Researcher: The target is the SH2 domain of transcription elongation factor SPT6 from Candida albicans: PFYRNFNYKQAEEYLAPQNVGDYVIRPSSKGASYLTITWKVGNNLFQHLLVEERSRGRFKEYIVDGKTYEDLDQLAFQHIQVIAKNVTDMVRHPK

The starting antibody Fv is: VH: EVTLKESGPALVKPTQTLTLTCTFSGFSLSDEEEQVGWIRQPPGKALEWLANIDFGDRKYYNPSLKNRLTISKDTSKNQVVLTMTNMDPVDTATYYCAREKNFSFDVWGQGTMVTVSS VL: DIQMTQSPSSLSASVGDRVTITCLASEDNILFVAWYQQKPGKAPKLLIYAAATLQSGVPSRFSGSGSGTDYTLTISSLQPEDFATYYCQQFRNGLYTFGGGTKVEIK

Predicted starting complex, target first:
Amino acid sequence: PFYRNFNYKQAEEYLAPQNVGDYVIRPSSKGASYLTITWKVGNNLFQHLLVEERSRGRFKEYIVDGKTYEDLDQLAFQHIQVIAKNVTDMVRHPK
Amino acid sequence: EVTLKESGPALVKPTQTLTLTCTFSGFSLSDEEEQVGWIRQPPGKALEWLANIDFGDRKYYNPSLKNRLTISKDTSKNQVVLTMTNMDPVDTATYYCAREKNFSFDVWGQGTMVTVSS
Amino acid sequence: DIQMTQSPSSLSASVGDRVTITCLASEDNILFVAWYQQKPGKAPKLLIYAAATLQSGVPSRFSGSGSGTDYTLTISSLQPEDFATYYCQQFRNGLYTFGGGTKVEIK
């Protein structure tokens, strides 16, 4: 996946020239049970999502804001890409 | 459980500097998604955003008040401090601190009423 | 200036009524609209963020919608505990801007 060994500044610098909705997965300063998804929300605007990773038997689950996801792809789609598409659509159809 | 609480003087004289402290628990500004902000509300009037500080010590100010506001944090104490200079009776309001998430304020303190009068 | 124009400033309604509150942003391309409920003597409580996402613990009778410059909060069936003042809030260009409020009163 899009994992990088970045701190928050490196993640923002990396994403600055990228598209809205692009993201990186990186280590969390909160510890080994956590990771951070940093994503580009708009021009010079980023969001850092703290993700708790829990083992459930042989599978992993991911928790953001109390909501549980089966995998990081589901999390990225539901928490990032829907918002990113709405931002992109609004820019393309100004009034 | 996330909680925030404002503390500071209830009465300030015109021209004096107001200093407010927000003490919070249940999260830390060492956590990379976290921000704390200050919002005020004059009696019977609408809410007005003042300032935010994030985990990376970046500071964000309402431009109409930027020359009067200073925000800082002490991460080890779970505290955020707001300073507002040159207070005037129009600054009489309830002052709230709140946690910012998803570009909105999801948990608020109870607020502290600050009266500015001679 | 970035502004949110909230309407109506007050309304009277009965339990069970459908209530709609509107906010107009002064600039378009806003995604980050939130709605708050505030009861007398209390801090605001977040209801909706990102225009349409319901905050955890908020009843499903509350919903948000809108795009561009027009945003609405809808209460599908007003309950006794919903009589309060409601505020919209936008985030754009690093600024948080609140609407003027809508007081929802018992008829």
């Amino acid at each position: 996946p899009f994992y990088r060994n970045f701190n928050y500044k490196q993640a923002e610098e990396y994403l600055a020239p990228q598209n809205v909705g692009d993201y990186v997965i990186r280590p969390s300063s909160k510890g080994a049970s956590y990771l951070t998804i940093t994503w580009k929300v708009g021009n010079n605007l980023f969001q850092h999502l703290l993700v708790e990773e829990r083992s459930r038997g042989r599978f992993k689950e991911y928790i953001v804001d109390g909501k549980t996801y089966e995998d990081l792809d589901q999390l990225a789609f539901q928490h990032i890409q829907v918002i990113a598409k709405n931002v992109t659509d609004m820019v393309r159809h100004p009034k | 459980e996330v909680t925030l609480k404002e503390s500071g003087p209830a009465l300030v004289k015109p021209t004096q500097t107001l200093t407010l402290t927000c003490t919070f628990s249940g999260f830390s500004l060492s956590d990379e998604e976290e921000q704390v902000g200050w919002i005020r509300q004059p009696p019977g009037k609408a809410l007005e955003w003042l300032a935010n500080i994030d985990f990376g010590d970046r500071k964000y100010y309402n431009p109409s008040l930027k020359n009067r506001l200073t925000i800082s944090k002490d991460t080890s104490k779970n505290q955020v401090v707001l300073t507002m200079t040159n207070m005037d009776p129009v600054d009489t309001a309830t002052y709230y601190c709140a946690r910012e998430k998803n570009f909105s304020f999801d948990v608020w303190g109870q607020g502290t009423m600050v009266t500015v009068s001679s | 200036d970035i502004q949110m124009t909230q309407s109506p400033s007050s309304l009277s309604a009965s339990v069970g009524d459908r209530v709609t509150i509107t906010c107009l942003a002064s600039e378009d391309n806003i995604l980050f609209v939130a709605w708050y409920q505030q009861k007398p003597g209390k801090a605001p409580k977040l209801l909706i963020y990102a225009a349409a996402t319901l905050q955890s613990g908020v009843p499903s009778r509350f919903s948000g919608s809108g795009s561009g410059t027009d945003y609405t909060l809808t209460i599908s069936s007003l309950q006794p505990e919903d009589f309060a003042t409601y505020y919209c809030q936008q985030f754009r260009n690093g600024l948080y801007t609140f609407g003027g409020g809508t007081k929802v009163e018992i008829k």

Modeller: Every structure and every effect on binding here is a computed prediction, presumably a reasonable guess but not a measurement.

Researcher: Numbering each chain sequentially, what do heavy p.Arg58Phe in CDR-H2 and heavy p.Phe103Tyr in CDR-H3 do together?

Modeller: The design ranks far worse, so the start remains the baseline. Heavy Arg58 lies against target Tyr8 and forms a salt bridge with target Glu12, while heavy Phe103 rests on target Val41, Leu45 and Gln47. The variant has no reliable predicted placement. Losing the charge or bringing a hydroxyl into a largely nonpolar patch could be responsible, but this pair cannot separate them.

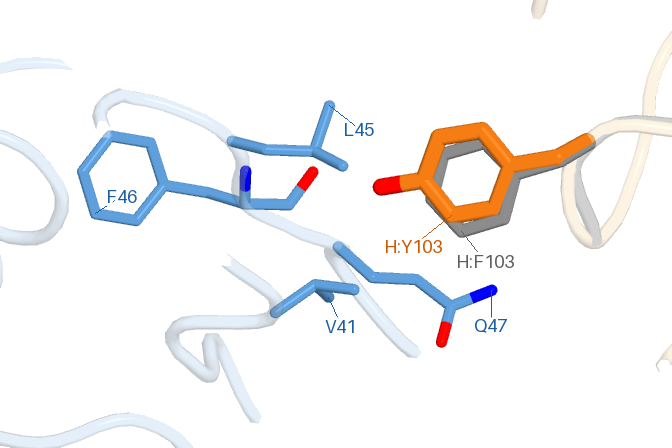
Heavy p.Phe103Tyr, laid onto the earlier pose, with the old side chain gray, the new one orange and target Val41, Leu45, Phe46 and Gln47 blue. In every panel, a dashed line is a polar contact in that particular model; some don't hold up in repeat predictions, and the text doesn't count them.

Researcher: What about heavy p.Phe103Ser alone?

Modeller: It is expected to hurt and is dropped. The complex becomes uncertain, so I can only infer that a small, polar serine fails to cover target Val41 and Leu45 as the ring does.

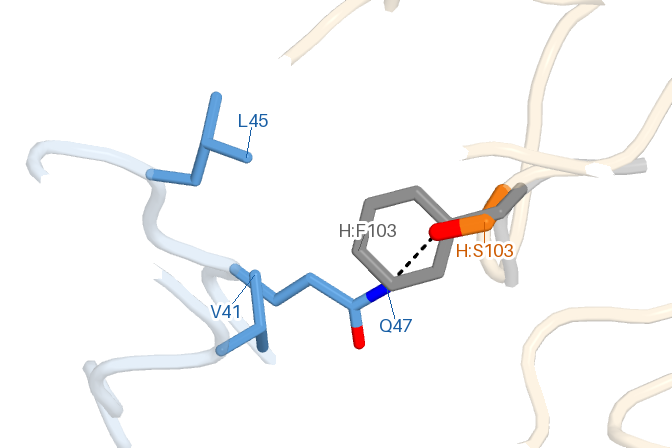
Heavy p.Phe103Ser with target Val41, Leu45 and Gln47.

Researcher: How does heavy p.Asp31Trp, in CDR-H1, fare?

Modeller: It ranks about the same, and aspartate stays. Both side chains touch target Lys30, but only aspartate forms a salt bridge with it. Either that bridge contributes little, or the broad ring lying against the lysine compensates.

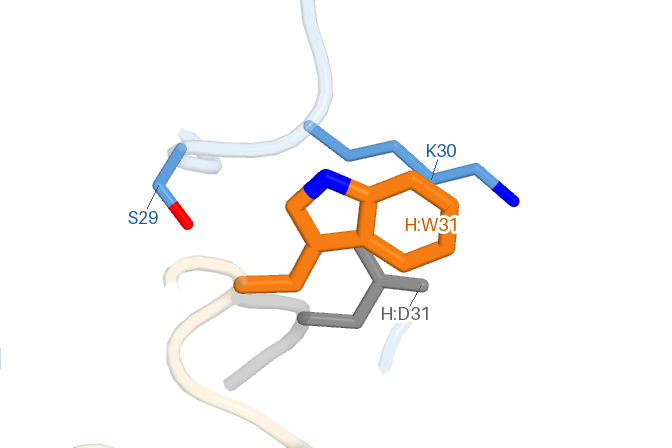
Heavy p.Asp31Trp with target Ser29 and Lys30.

Researcher: And light p.Phe32Trp, in CDR-L1?

Modeller: The ranking hardly moves, so the baseline stands. Phenylalanine contacts target Val41 and Ile83, whereas tryptophan keeps only Val41. This hydrophobic patch seems to accept a larger ring without rewarding it.

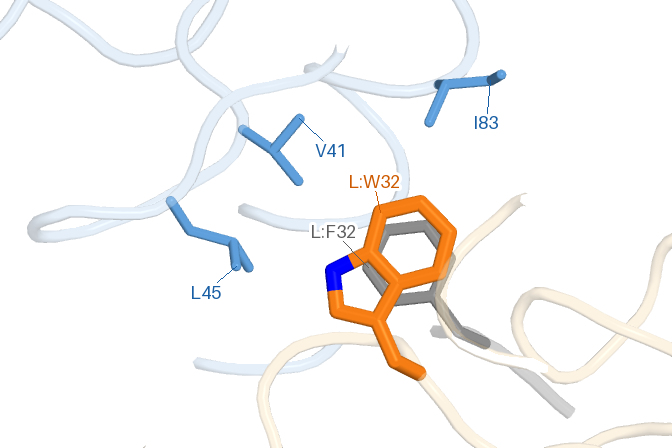
Light p.Phe32Trp with target Val41, Leu45 and Ile83.

Researcher: What happens next door with light p.Leu31His?

Modeller: It comes out roughly level and is not kept. Leucine sits against Asn86 and Val87 on a target helix; histidine only grazes Val87, and the binder shifts position. That suggests the leucine's contacts are dispensable, though the shift complicates the comparison.

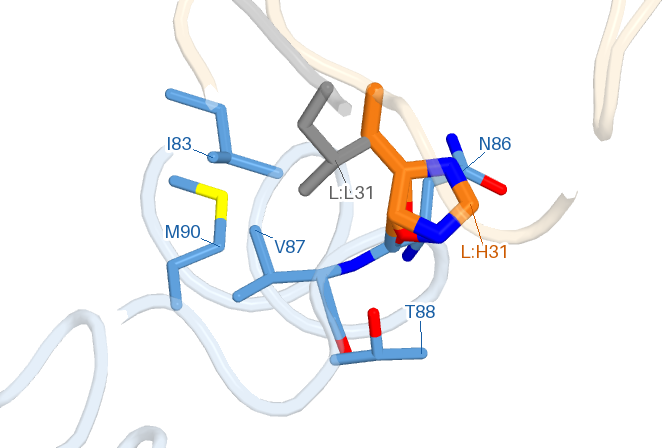
Light p.Leu31His with target Ile83, Asn86, Val87, Thr88 and Met90.

Researcher: What does heavy p.Phe103Ala do?

Modeller: This design ranks worse, so phenylalanine stays. No dependable arrangement on the target emerges. Alanine is nonpolar yet loses as serine does, which suggests that reaching target Val41 and Leu45 takes bulk as well as hydrophobicity.

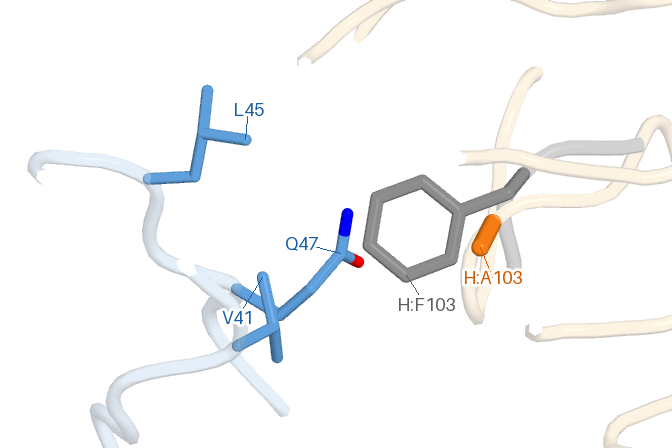
Heavy p.Phe103Ala with target Val41, Leu45 and Gln47.

Researcher: How about light p.Gly94Tyr, in CDR-L3?

Modeller: It ranks better and becomes the baseline. Glycine has no consistent contact with the target. Tyrosine hydrogen-bonds to the backbone of target Asn44 and leans on target Leu45, which heavy Phe103 and light Phe91 already touch. It plausibly extends that aromatic cluster while adding a polar anchor at the edge.

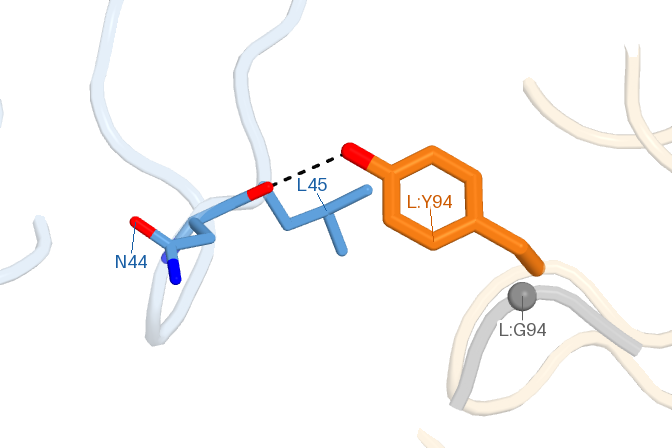
Light p.Gly94Tyr with target Asn44 and Leu45.

Researcher: What comes of heavy p.Asn102Asp, in CDR-H3?

Modeller: That substitution is expected to hurt and is left out. Asparagine hydrogen-bonds to target Gln47 and Asp65, but aspartate retains only the Gln47 bond. Light Leu31 also loses contact with target Val87. The likely problem is that an amide can donate a hydrogen bond to target Asp65, while another carboxylate repels it.

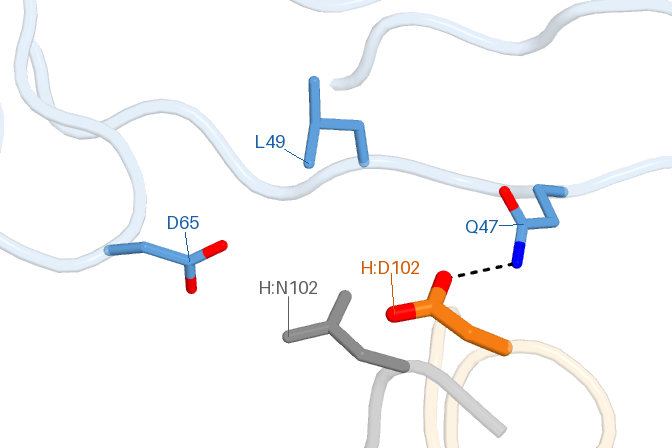
Heavy p.Asn102Asp with target Gln47, Leu49 and Asp65.

Researcher: And heavy p.Arg58Gly combined with light p.Asn29Gln in CDR-L1?

Modeller: Together they rank far worse, and neither is kept. The binder cannot be placed with confidence. Glycine removes the side chain that meets target Tyr8 and Glu12, whereas light Asn29 only brushes target Met90 in the baseline. The heavy substitution is the likelier cause, but it is not isolated here.

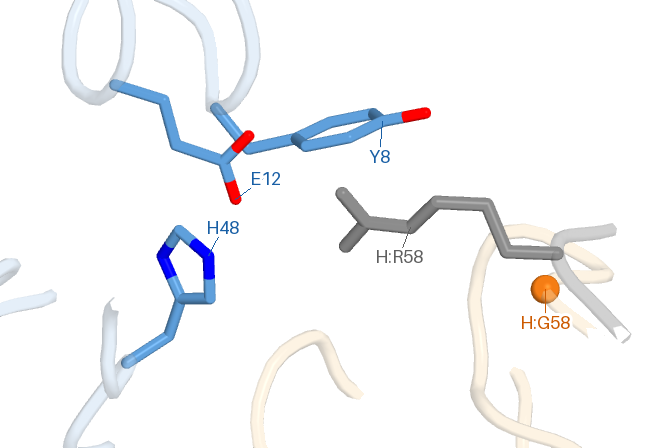
Heavy p.Arg58Gly with target Tyr8, Glu12 and His48.

Researcher: What does heavy p.Arg58Phe do by itself?

Modeller: It ranks far worse and is discarded. Again there is no trustworthy pose, and this time replacing the arginine is enough. A ring could in principle meet target Tyr8, but it cannot pair with target Glu12, so arginine's combination of reach and positive charge appears important.

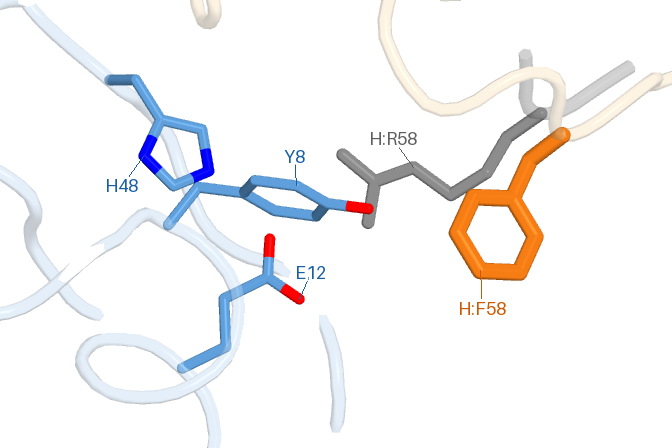
Heavy p.Arg58Phe with target Tyr8, Glu12 and His48.

Researcher: How does heavy p.Glu33Gly, in CDR-H1, compare?

Modeller: It is expected to help, and joins light Tyr94 in the baseline. Glutamate rests against target Leu50, while glycine only skims target His48. The contacts do not explain the gain. Removing a charge beside a hydrophobic residue, or freeing the loop's backbone, might contribute.

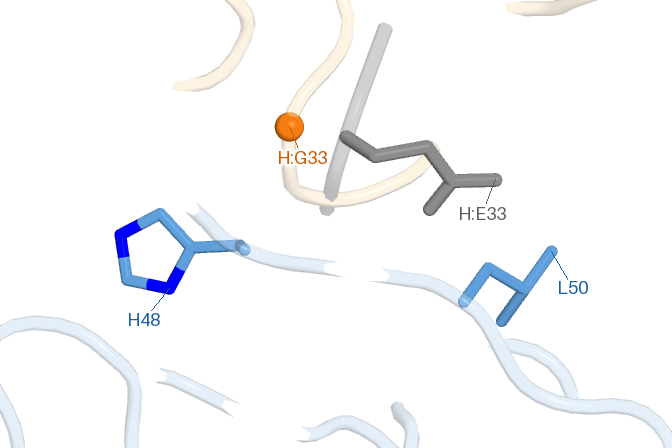
Heavy p.Glu33Gly with target His48 and Leu50.

Researcher: What about heavy p.Glu32Asp in CDR-H1 with heavy p.Phe55Trp in CDR-H2?

Modeller: There is no clear change in rank, so neither is carried forward. The shorter acid keeps the salt bridge to target Arg26, and tryptophan meets target Tyr8 and His48 just as phenylalanine does. Both preserve their chemistry and partners, although opposing effects could be cancelling.

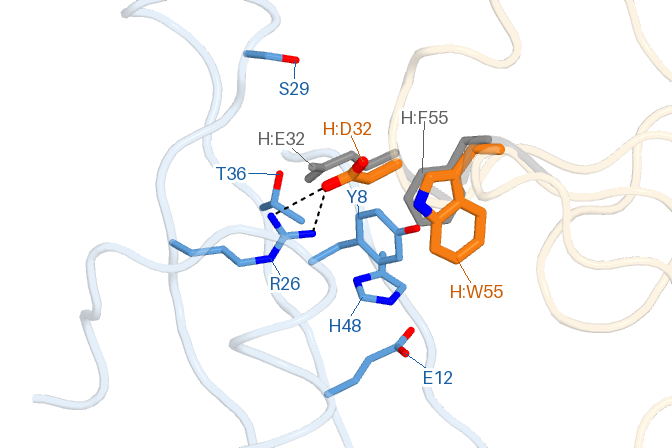
Heavy p.Glu32Asp and p.Phe55Trp with target Tyr8, Glu12, Arg26, Ser29, Thr36 and His48.

Researcher: And heavy p.Gly56Ala, in CDR-H2?

Modeller: It ranks about level with the baseline, which keeps glycine. The added methyl turns a glancing contact with target Tyr8 into a fuller one. There seems to be room for it, but little to gain.

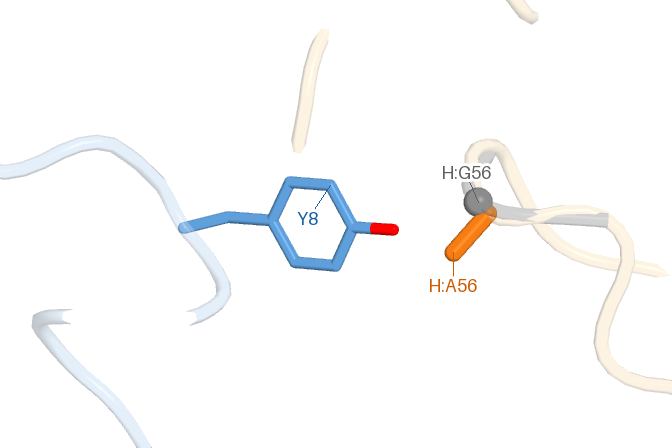
Heavy p.Gly56Ala with target Tyr8.

Researcher: What does heavy p.Gly56Arg do there?

Modeller: That one ranks worse and is set aside. The new arginine lies against target Tyr8 and forms a salt bridge with target Glu12, but heavy Arg58 loses its own bridge to that glutamate, and heavy Asp31 loses its packing against target Lys30. Light Ala51 gains contact with target Met90, and light Thr53 a hydrogen bond to target Asn86, evidently without making up the difference. The two arginines probably compete for one partner.

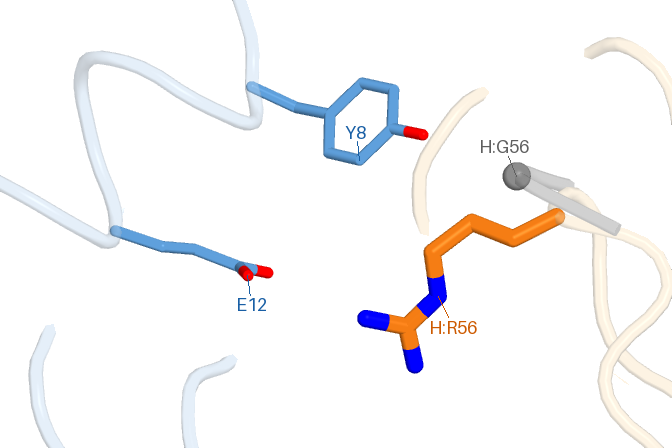
Heavy p.Gly56Arg with target Tyr8 and Glu12.

Researcher: How does heavy p.Glu32Asp fare alongside light p.Leu31Ile?

Modeller: The pair ranks better, and both enter the baseline. Heavy Asp32 keeps the bridge to target Arg26, adds hydrogen bonds to target Ser29 and Thr36, and nestles against that threonine. Light Ile31 gives up leucine's contact with target Val87 and has no steady partner. Nearby, light Ile30 now reaches target Val91, heavy Asp31 meets target Leu50, and heavy Ser30 gains a backbone hydrogen bond to target Ser29.

The shorter acid may let CDR-H1 settle closer. However, it brings no gain when paired with heavy p.Phe55Trp, and neither of the present substitutions appears alone, so the credit belongs to the combination.

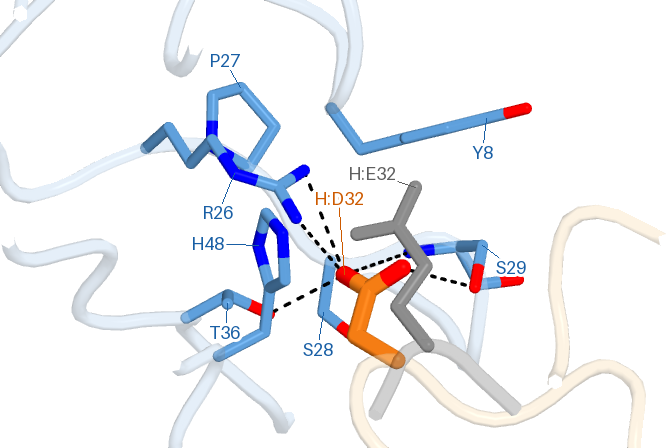
Heavy p.Glu32Asp with target residues including Arg26, Ser29 and Thr36.

Researcher: What about heavy p.Arg58Leu with light p.Ala52Thr in CDR-L2?

Modeller: They are expected to hurt, leaving the baseline unchanged. Leucine holds neither of arginine's contacts with target Tyr8 and Glu12, and light position 52 has no stable contact before or after. Light Ile30 also loses target Val91, and light Thr53 loses target Val82. The result fits the other replacements of heavy Arg58, though the light substitution may contribute.

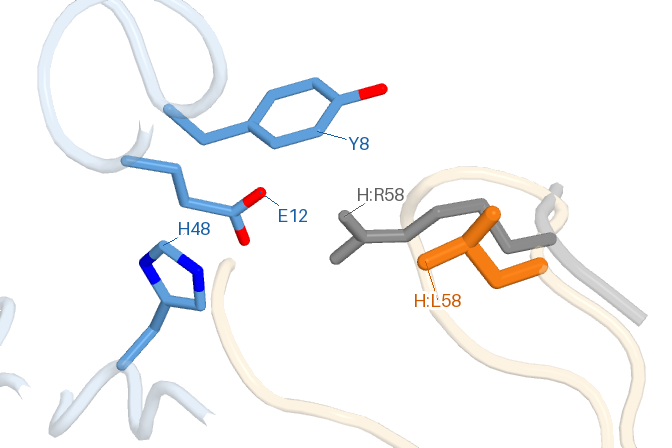
Heavy p.Arg58Leu with target Tyr8, Glu12 and His48.

Researcher: Which design is best overall?

Modeller: The one carrying heavy p.Glu32Asp and p.Glu33Gly with light p.Leu31Ile and p.Gly94Tyr. It ranks far better than the start, and its interface is predicted with confidence: VH: EVTLKESGPALVKPTQTLTLTCTFSGFSLSDDGEQVGWIRQPPGKALEWLANIDFGDRKYYNPSLKNRLTISKDTSKNQVVLTMTNMDPVDTATYYCAREKNFSFDVWGQGTMVTVSS VL: DIQMTQSPSSLSASVGDRVTITCLASEDNIIFVAWYQQKPGKAPKLLIYAAATLQSGVPSRFSGSGSGTDYTLTISSLQPEDFATYYCQQFRNYLYTFGGGTKVEIK

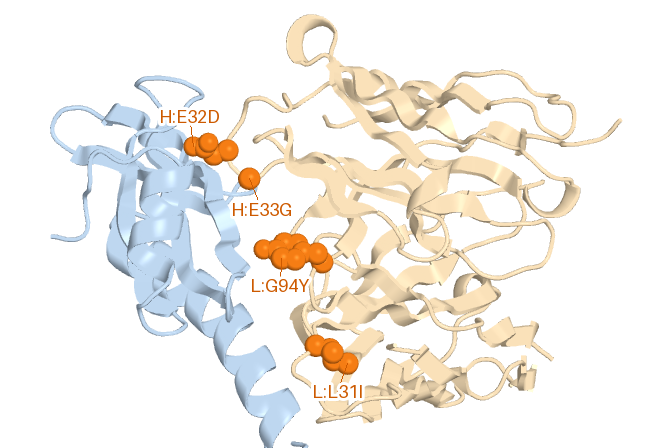
The whole final complex, with the target pale blue, the binder pale orange and side chains that differ from the start as orange spheres.

Researcher: So what does this target want from a binder?

Modeller: The predictions favor two anchors: arginine at heavy 58, spanning target Tyr8 and Glu12, and phenylalanine at heavy 103, covering target Val41 and Leu45. They favor aromatic rings around that hydrophobic patch, where light Phe32 and Phe91 sit and light Tyr94 adds a bond to the target backbone. Heavy 55 supplies another ring against target Tyr8 and His48.

Among polar positions, they favor a neutral amide at heavy 102, by target Gln47 and Asp65, and an acid at heavy 32, facing target Arg26. The best version pairs aspartate there with light Ile31 and has glycine at heavy 33.

They disfavor replacing heavy Arg58, shrinking heavy Phe103, putting an acid at heavy 102 or adding a rival arginine at heavy 56. Extra bulk from tryptophan at heavy 31 or light 32 brings no predicted benefit.